# Substitutions in a nanobody against a MoaD/ThiS family protein

The target is a MoaD/ThiS family protein: MELMLRFFANFRETVGQKTIRREYADGSTVGDVLRDLSDEHPKMELFDDDGSLREYLTVMKEGRDITYIDGLETELTDGDRVSVFPPVAGGSRSSPHATHR

The starting nanobody, numbered sequentially rather than by an antibody scheme: QLQLVESGGGLVQAGGSMRLSCAASGSIINSDMGWHRQAPGKQRELVAAIDSKDTLYDDSVKGRFTISRDNTKNTVYLQMNSLKVEDTAVYYCARLPGLGSPHDYWGQGTQVTVSS

Folding the sequences together gives this model.
Amino acid sequence: MELMLRFFANFRETVGQKTIRREYADGSTVGDVLRDLSDEHPKMELFDDDGSLREYLTVMKEGRDITYIDGLETELTDGDRVSVFPPVAGGSRSSPHATHR
Amino acid sequence: QLQLVESGGGLVQAGGSMRLSCAASGSIINSDMGWHRQAPGKQRELVAAIDSKDTLYDDSVKGRFTISRDNTKNTVYLQMNSLKVEDTAVYYCARLPGLGSPHDYWGQGTQVTVSS
């Protein structure tokens, strides 16, 4: 199956392209795609040291955030678009009572 | 240090329209920008994004919402049509991190409440 991978902001700059078309085996998941990208572009830092997806990333299948589907196990089909956005954690993180991350 | 200020929110009946504005304190011409929203008890979610060439929308708003930008005013807009109760949330403007400007920036948010 053929997928369209779309990158935003600093991910577009790290990958060097806005859009990549790529062939994957039928039954591939979002997780399979992201692991390939992480291996090719370690600077994207898609996964934490424990192998979980980095916090505050947004990954969309077509126009739907994968957290509303099956997360990394979300299945892909021919012609699907996968969009990857860098973390956007929001404003100030300087709360003196915040739990450390 | 970039500041983002959202405005234009409020109370609107279902089926109505509303336009949100996001004023930036500096140039956004080379920035990827987004509108996010957070409904009570839910995680913040991307609604729409815009770069220099393309837009992207969450499926729940596609065809109803339009993101746009005016680089001469350093302002990003979200035109919201055919509003639904499910669109009720605090809406945030964000600048995505890029090369040479690695930090994300957020506004304080503007409340949108859609009544049936």

Every structure and effect on binding described here comes from computation, not from measurement.

## 1. Tyrosine in place of Pro97

In the binder's CDR3, Pro97 rests on target Pro86 and shares a backbone hydrogen bond with target Asn10. In this binder, tyrosine there is predicted to reduce binding. The mutant cannot be placed reliably, but proline's rigid ring may help shape the loop for that bond. The starting design remains the running best.

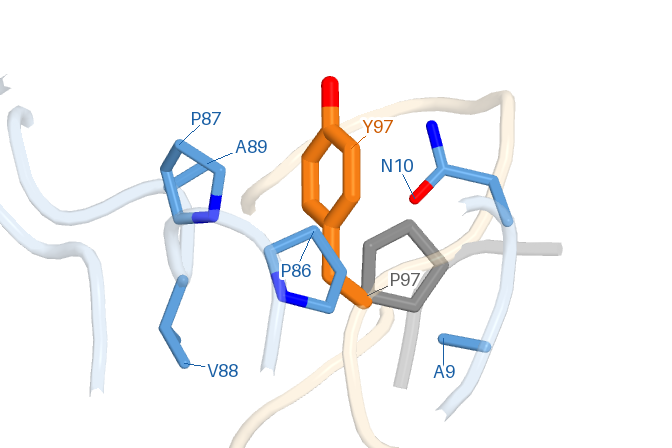
Tyrosine (orange) in place of Pro97 (gray), with target Asn10, Pro86 and Pro87 in blue. Only one of the repeated predictions is pictured each time, with dashes for its possible hydrogen bonds; the text counts only contacts that most of the models share.

## 2. Tyrosine in place of Leu56, phenylalanine in place of Tyr57

In CDR2, Leu56 sits against target Phe8, Met60 and Phe85, while Tyr57 grazes target Gly63. With these substitutions, the modelled interaction is severely undermined. No dependable pose emerges. The hydrophobic patch may suit leucine better than a larger, hydroxyl-bearing ring, although either substitution could be responsible.

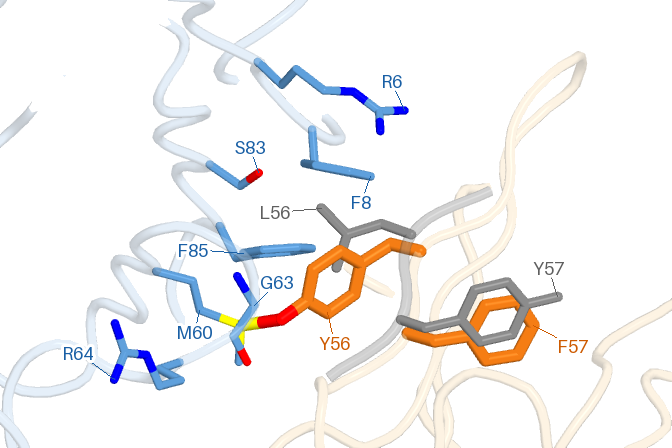
Tyrosine and phenylalanine in place of Leu56 and Tyr57, with target Phe8, Met60, Gly63 and Phe85.

## 3. Arginine in place of Leu96

Leu96 of CDR3 touches target Ala9 and Val88. For the arginine mutant, predicted affinity falls far below that of the running best. Its contacts are uncertain, but pushing a long, charged side chain against these nonpolar residues is probably costly.

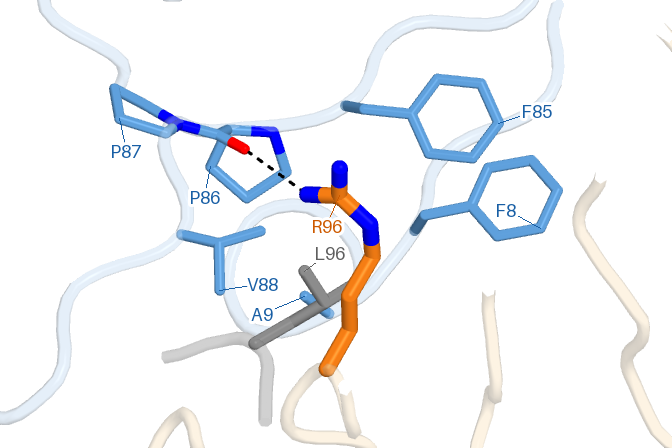
Arginine in place of Leu96, with target Ala9, Phe85 and Val88.

## 4. Isoleucine in place of Leu99

Leu99 of CDR3 leans on target Glu13 and hydrogen-bonds to it through the backbone. The isoleucine mutant is expected to bind about as well, and is not kept. Both contacts persist, and the backbone of binder Thr55 gains a hydrogen bond to target Arg6. Side-chain branching seems unimportant here.

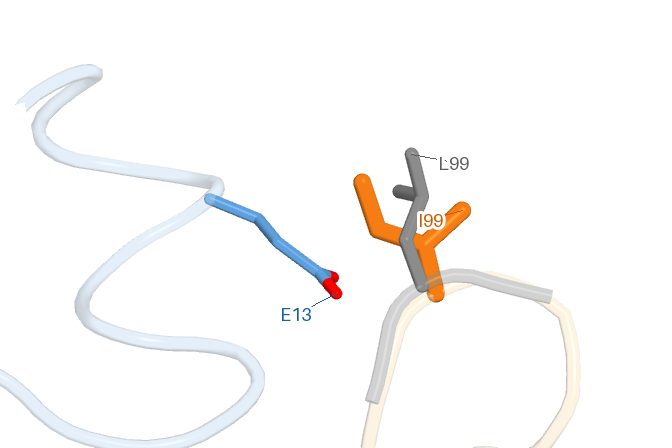
Isoleucine in place of Leu99, with target Glu13.

## 5. Asparagine in place of Asp58, tyrosine in place of Pro97

Asp58 of CDR2 contacts target Met60, and Pro97 engages target Asn10 and Pro86. In this binder, the pair does not appreciably alter predicted binding, and is not kept.

The pose shifts, leaving both new residues only skimming the target. Hydrogen bonds to target Tyr68 and Glu13 disappear, while binder Trp106 gains one to the backbone of target Ala89. Since Tyr97 alone is unfavorable, Asn58 may compensate, though the contacts do not show how.

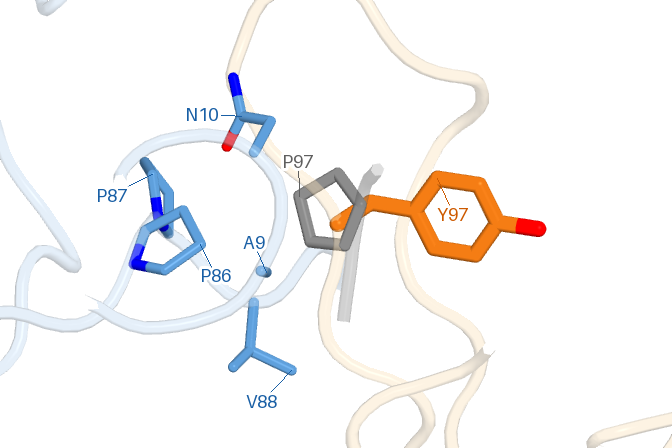
Tyrosine in place of Pro97, with target Ala9, Asn10, Pro86 and Pro87.

## 6. Lysine in place of Leu99

Leu99 lies against the acidic target Glu13. With lysine there, the computed interaction is essentially undisturbed, and the running best stands. The backbone hydrogen bond survives, but no salt bridge forms, and packing is lost both here and between binder Asp58 and target Met60. The backbone probably matters more than the side chain at position 99.

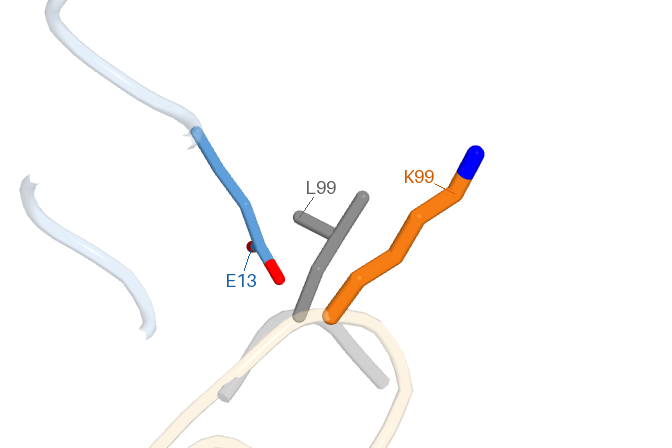
Lysine in place of Leu99, with target Glu13.

## 7. Proline in place of Asp104

Asp104, late in CDR3, rests against target Val88. For the proline mutant, predicted affinity falls steeply relative to the running best. There is no trustworthy pose to inspect. The loop may depend on aspartate, or may tolerate proline's restricted backbone poorly.

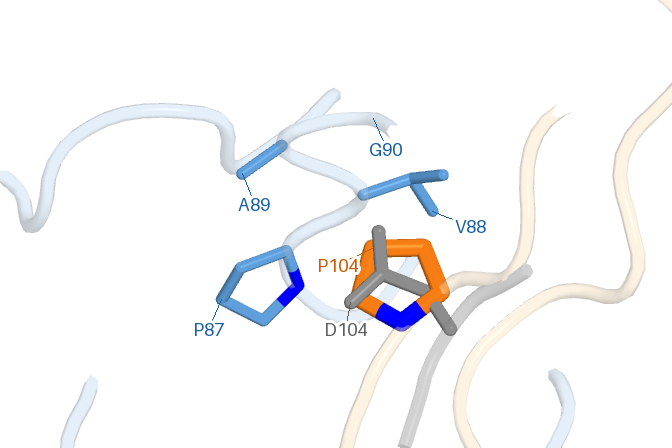
Proline in place of Asp104, laid onto the earlier pose, with target Val88 and Ala89.

## 8. Tryptophan in place of Tyr57

Tyr57 makes only glancing contact with target Gly63. The tryptophan mutant is predicted to bind worse, and its placement is unresolved. So light a contact does not explain the loss; perhaps the larger ring disturbs CDR2 itself.

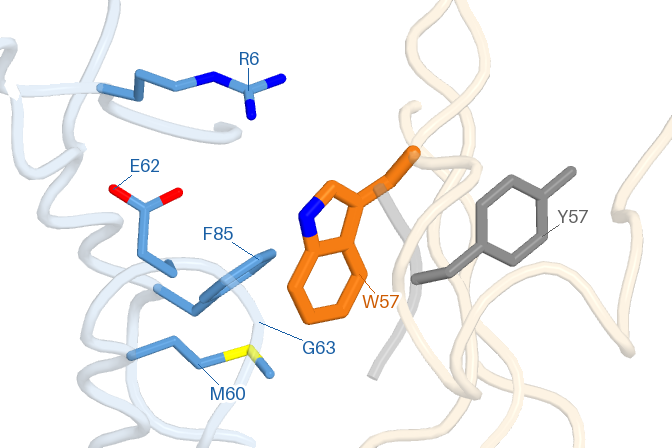
Tryptophan in place of Tyr57, laid onto the earlier pose, with target Met60 and Gly63.

## 9. Leucine in place of Asp104

This substitution gives target Val88 a nonpolar neighbor instead of the charged Asp104. In this binder, leucine sharply reduces predicted binding, and no reliable pose results. With both proline and leucine faring badly, aspartate plausibly supports the loop's conformation in a way its target contact does not reveal.

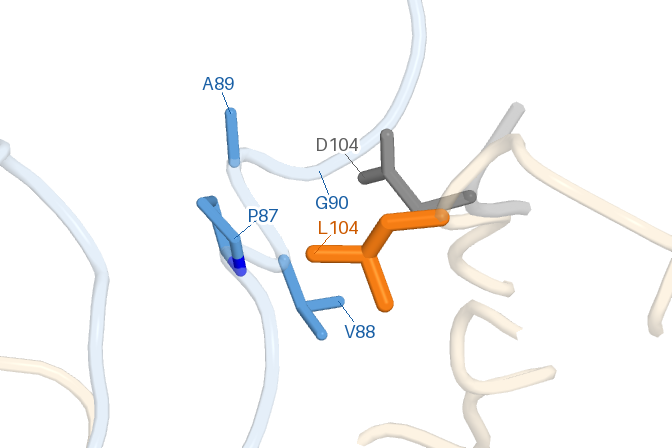
Leucine in place of Asp104, laid onto the earlier pose, with target Val88 and Ala89.

## 10. Tryptophan in place of both Asp32 and Pro97

Asp32 of CDR1 forms a salt bridge with target Arg12, touches target Ala9 and hydrogen-bonds to its backbone. Pro97 meets target Asn10 and Pro86. Due to the two tryptophans, the modelled interaction is greatly undermined. The new geometry is uncertain. Tryptophan cannot make the salt bridge, and either ring might crowd the site, but their effects cannot be separated.

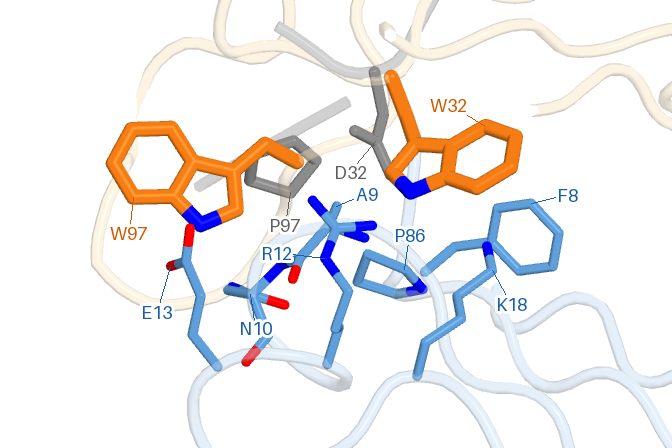
Tryptophans in place of Asp32 and Pro97, laid onto the earlier pose, with target Ala9, Asn10, Arg12 and Pro86.

## 11. Glutamate in place of Asp58, glutamine in place of Leu96

Asp58 touches target Met60, and Leu96 touches target Ala9 and Val88. For this mutant, computed affinity falls a long way, with no convincing pose. Glutamine, like arginine earlier, may be too polar for position 96, though Glu58 could contribute.

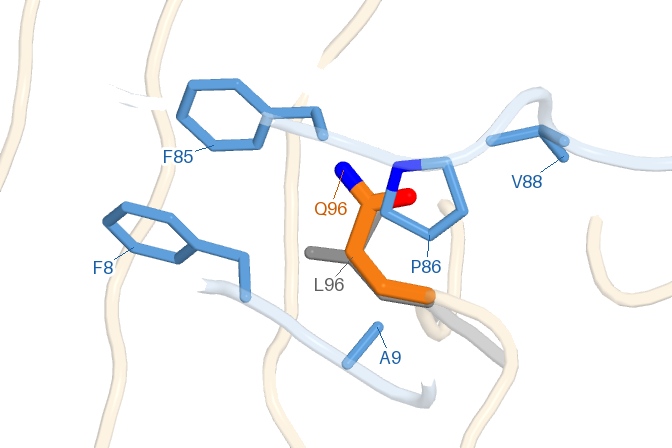
Glutamine in place of Leu96, with target Ala9, Phe85 and Val88.

## 12. Alanine in place of Gly98

Gly98 of CDR3 just brushes target Asn10 and Glu13. The alanine mutant is predicted to bind better, and becomes the running best.

Alanine's own contacts are equally faint. Elsewhere, target Arg6 gains a salt bridge with binder Asp54 and a hydrogen bond with the backbone of binder Thr55. Binder Leu96 reaches target Phe85, while binder Asp58 leaves target Met60. Alanine is less flexible than glycine, so it may act indirectly by steadying the loop.

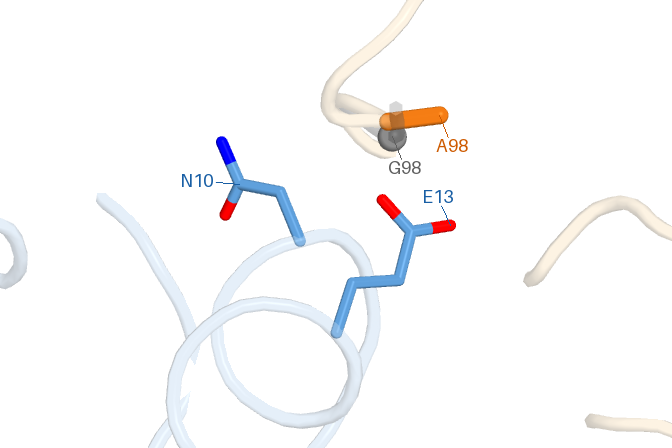
Alanine in place of Gly98, with target Asn10 and Glu13.

## 13. Glutamate in place of Asp54, phenylalanine in place of Leu96

Asp54 of CDR2 pairs with target Arg6 and lies against target Lys18; Leu96 contacts target Ala9 and Phe85. In this binder, the substitutions together boost predicted binding, and both are carried forward.

Glu54 forms salt bridges with target Arg6 and Lys18, and Phe96 spreads over target Ala9, Phe85, Pro86 and Val88, although binder Thr55 loses its hydrogen bond. The longer acid and the broader nonpolar ring each look useful, but neither is tested alone.

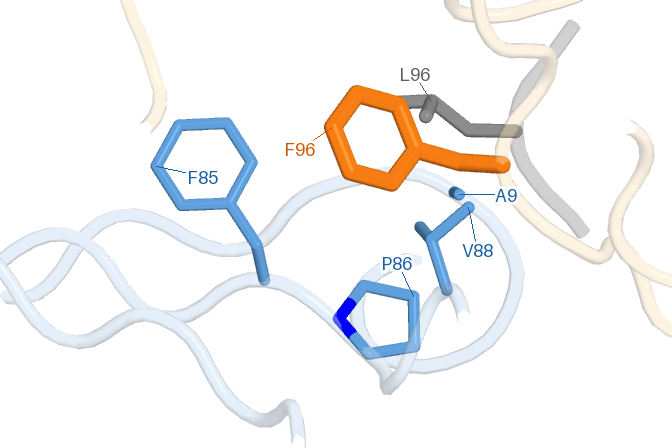
Phenylalanine in place of Leu96, with target Ala9, Phe85, Pro86 and Val88.

## 14. Arginine in place of Leu56, methionine in place of Tyr57

Leu56 covers target Phe8, Met60 and Phe85, while Tyr57 skims target Met60 and Gly63. Due to this pair, the predicted interaction is undermined. Met57 hardly meets the target. Arg56 retains target Phe85 but gives up the rest of the patch and presses against target Arg6. Charge repulsion and lost packing probably outweigh new framework contacts from binder His36 and Leu46.

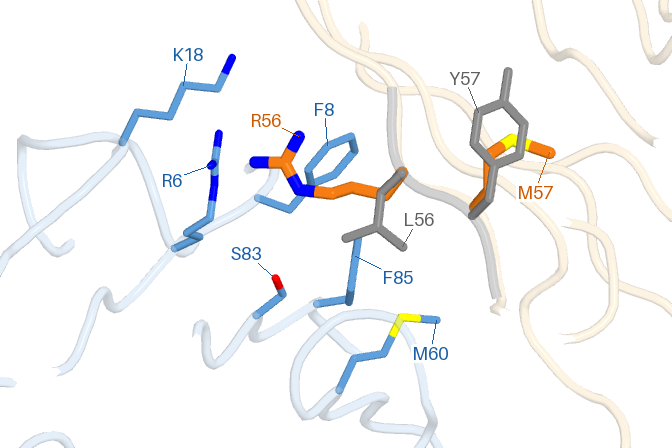
Arginine and methionine in place of Leu56 and Tyr57, with target Arg6, Phe8, Met60 and Phe85.

## 15. Leucine in place of His103

His103 of CDR3 has no lasting contact with the target. For the leucine mutant, predicted affinity rises, making it the running best.

Leu103 settles on target Ala89 and Gly90. Binder Ala94 now meets target Val88, and binder Pro97 adds packing on target Pro87 and further hydrogen bonding to target Asn10. Binder Phe96 releases target Ala9, and binder Asp104 releases target Val88 and Ala89. A nonpolar side chain seems to seat CDR3 better along this target loop.

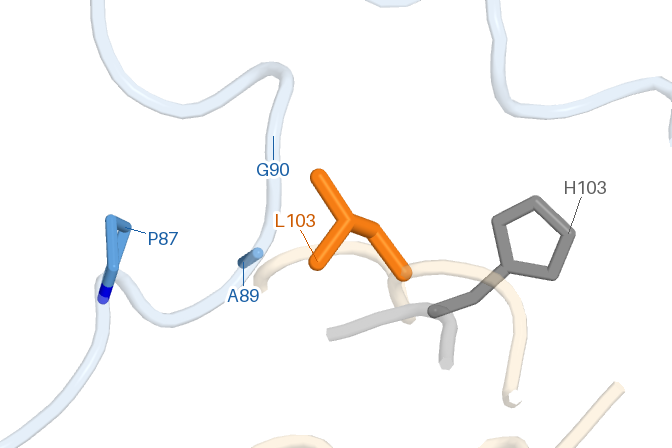
Leucine in place of His103, with target Pro87, Ala89 and Gly90.

## 16. Asparagine in place of Tyr105

Tyr105 of CDR3 lightly touches target Ala89 and Pro96. The asparagine mutant is expected to bind worse. Asn105 makes no persistent target contact, a change too small to explain the result. The aromatic ring may support the binder's own loop.

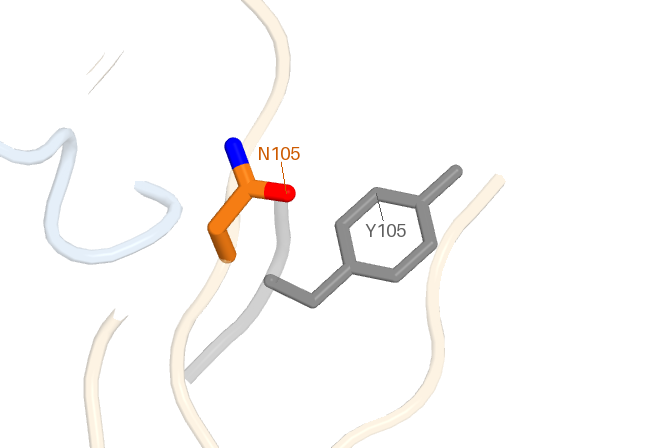
Asparagine in place of Tyr105, with the old binder laid onto the new pose and no target residue near enough to draw.

## 17. Methionine in place of Leu56, glycine in place of Pro97

Leu56 occupies the patch of target Phe8, Met60 and Phe85; Pro97 holds target Asn10, Pro86 and Pro87. In this binder, the pair reduces modelled binding.

The pose moves: Met56 misses target Phe8, Gly97 bonds to the backbone of target Pro87 instead of Asn10, and binder Leu99 leaves target Glu13. New CDR3 contacts, including a backbone bond to target Ala89, apparently do not compensate. Added flexibility at either position could be responsible.

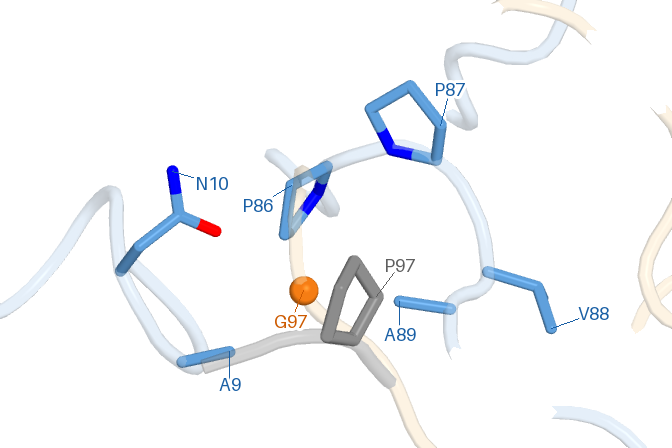
Glycine in place of Pro97, with target Asn10, Pro86 and Pro87.

## 18. Glutamine in place of Leu99, tyrosine in place of Pro102

Leu99 touches target Asn10 and Glu13, with a backbone bond to the latter; Pro102, also in CDR3, has no stable target partner. With these substitutions, the computed interaction is undermined.

Gln99 keeps only its packing on target Glu13, and Tyr102 grazes target Arg101. Binder Pro97 loses some bonding to target Asn10, while binder Phe96 and Asp104 regain earlier contacts. Lost backbone hydrogen bonds may explain the decline, and either substitution could cause that.

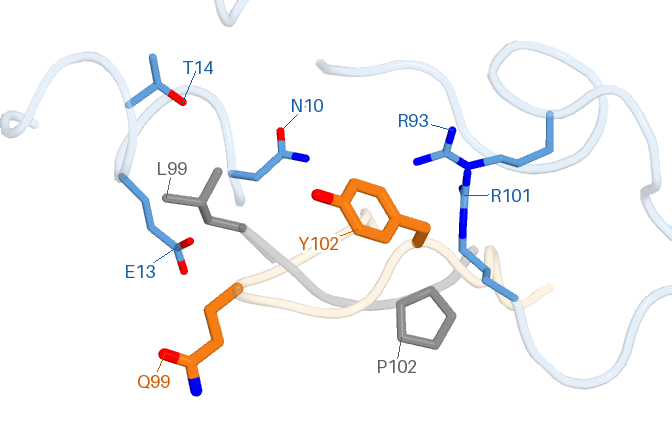
Glutamine and tyrosine in place of Leu99 and Pro102, with target Asn10, Glu13 and Arg101.

## What the predictions favor

The best design overall comes from mutant 15: QLQLVESGGGLVQAGGSMRLSCAASGSIINSDMGWHRQAPGKQRELVAAIDSKETLYDDSVKGRFTISRDNTKNTVYLQMNSLKVEDTAVYYCARFPALGSPLDYWGQGTQVTVSS

It carries Glu54, Phe96, Ala98 and Leu103 and is predicted to bind far better than the start, with moderate confidence in the modelled interface.

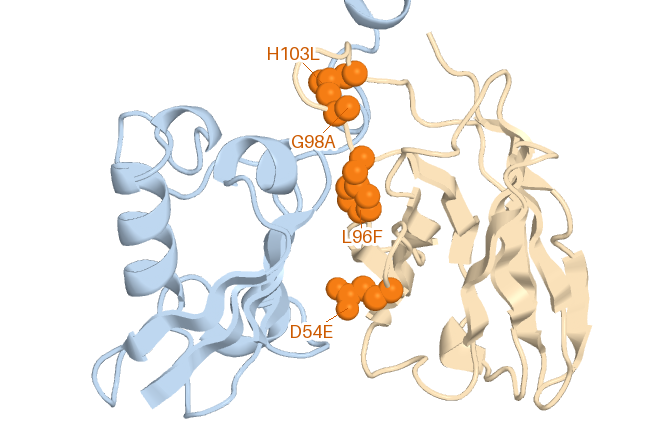
The final complex, with the target pale blue, the binder pale orange and substituted side chains as orange spheres.

The predictions favor a nonpolar center: binder Leu56 on target Phe8, Met60 and Phe85, and a large hydrophobic residue at binder position 96 over target Phe85, Pro86 and Val88. Binder Leu46 and Ala49 also cover target Phe85, while binder Leu103 and Trp106 extend the packing along target Val88 to Gly90.

Around this center, they favor acids at binder positions 32, 51 and 54, facing the target's basic Arg6, Arg12 and Lys18. In CDR3, they favor Pro97 and Ala98, with backbone hydrogen bonds from positions 97 and 99 to target Asn10 and Glu13. Position 99 accepts leucine, isoleucine or lysine.

They disfavor polar or charged residues at binder position 96, and the mutants that replace Leu56 or Asp32, though those always carry a second substitution. Sparse contact does not make a position free to change: the single substitutions at binder Tyr57, Asp104 and Tyr105 all lower predicted binding.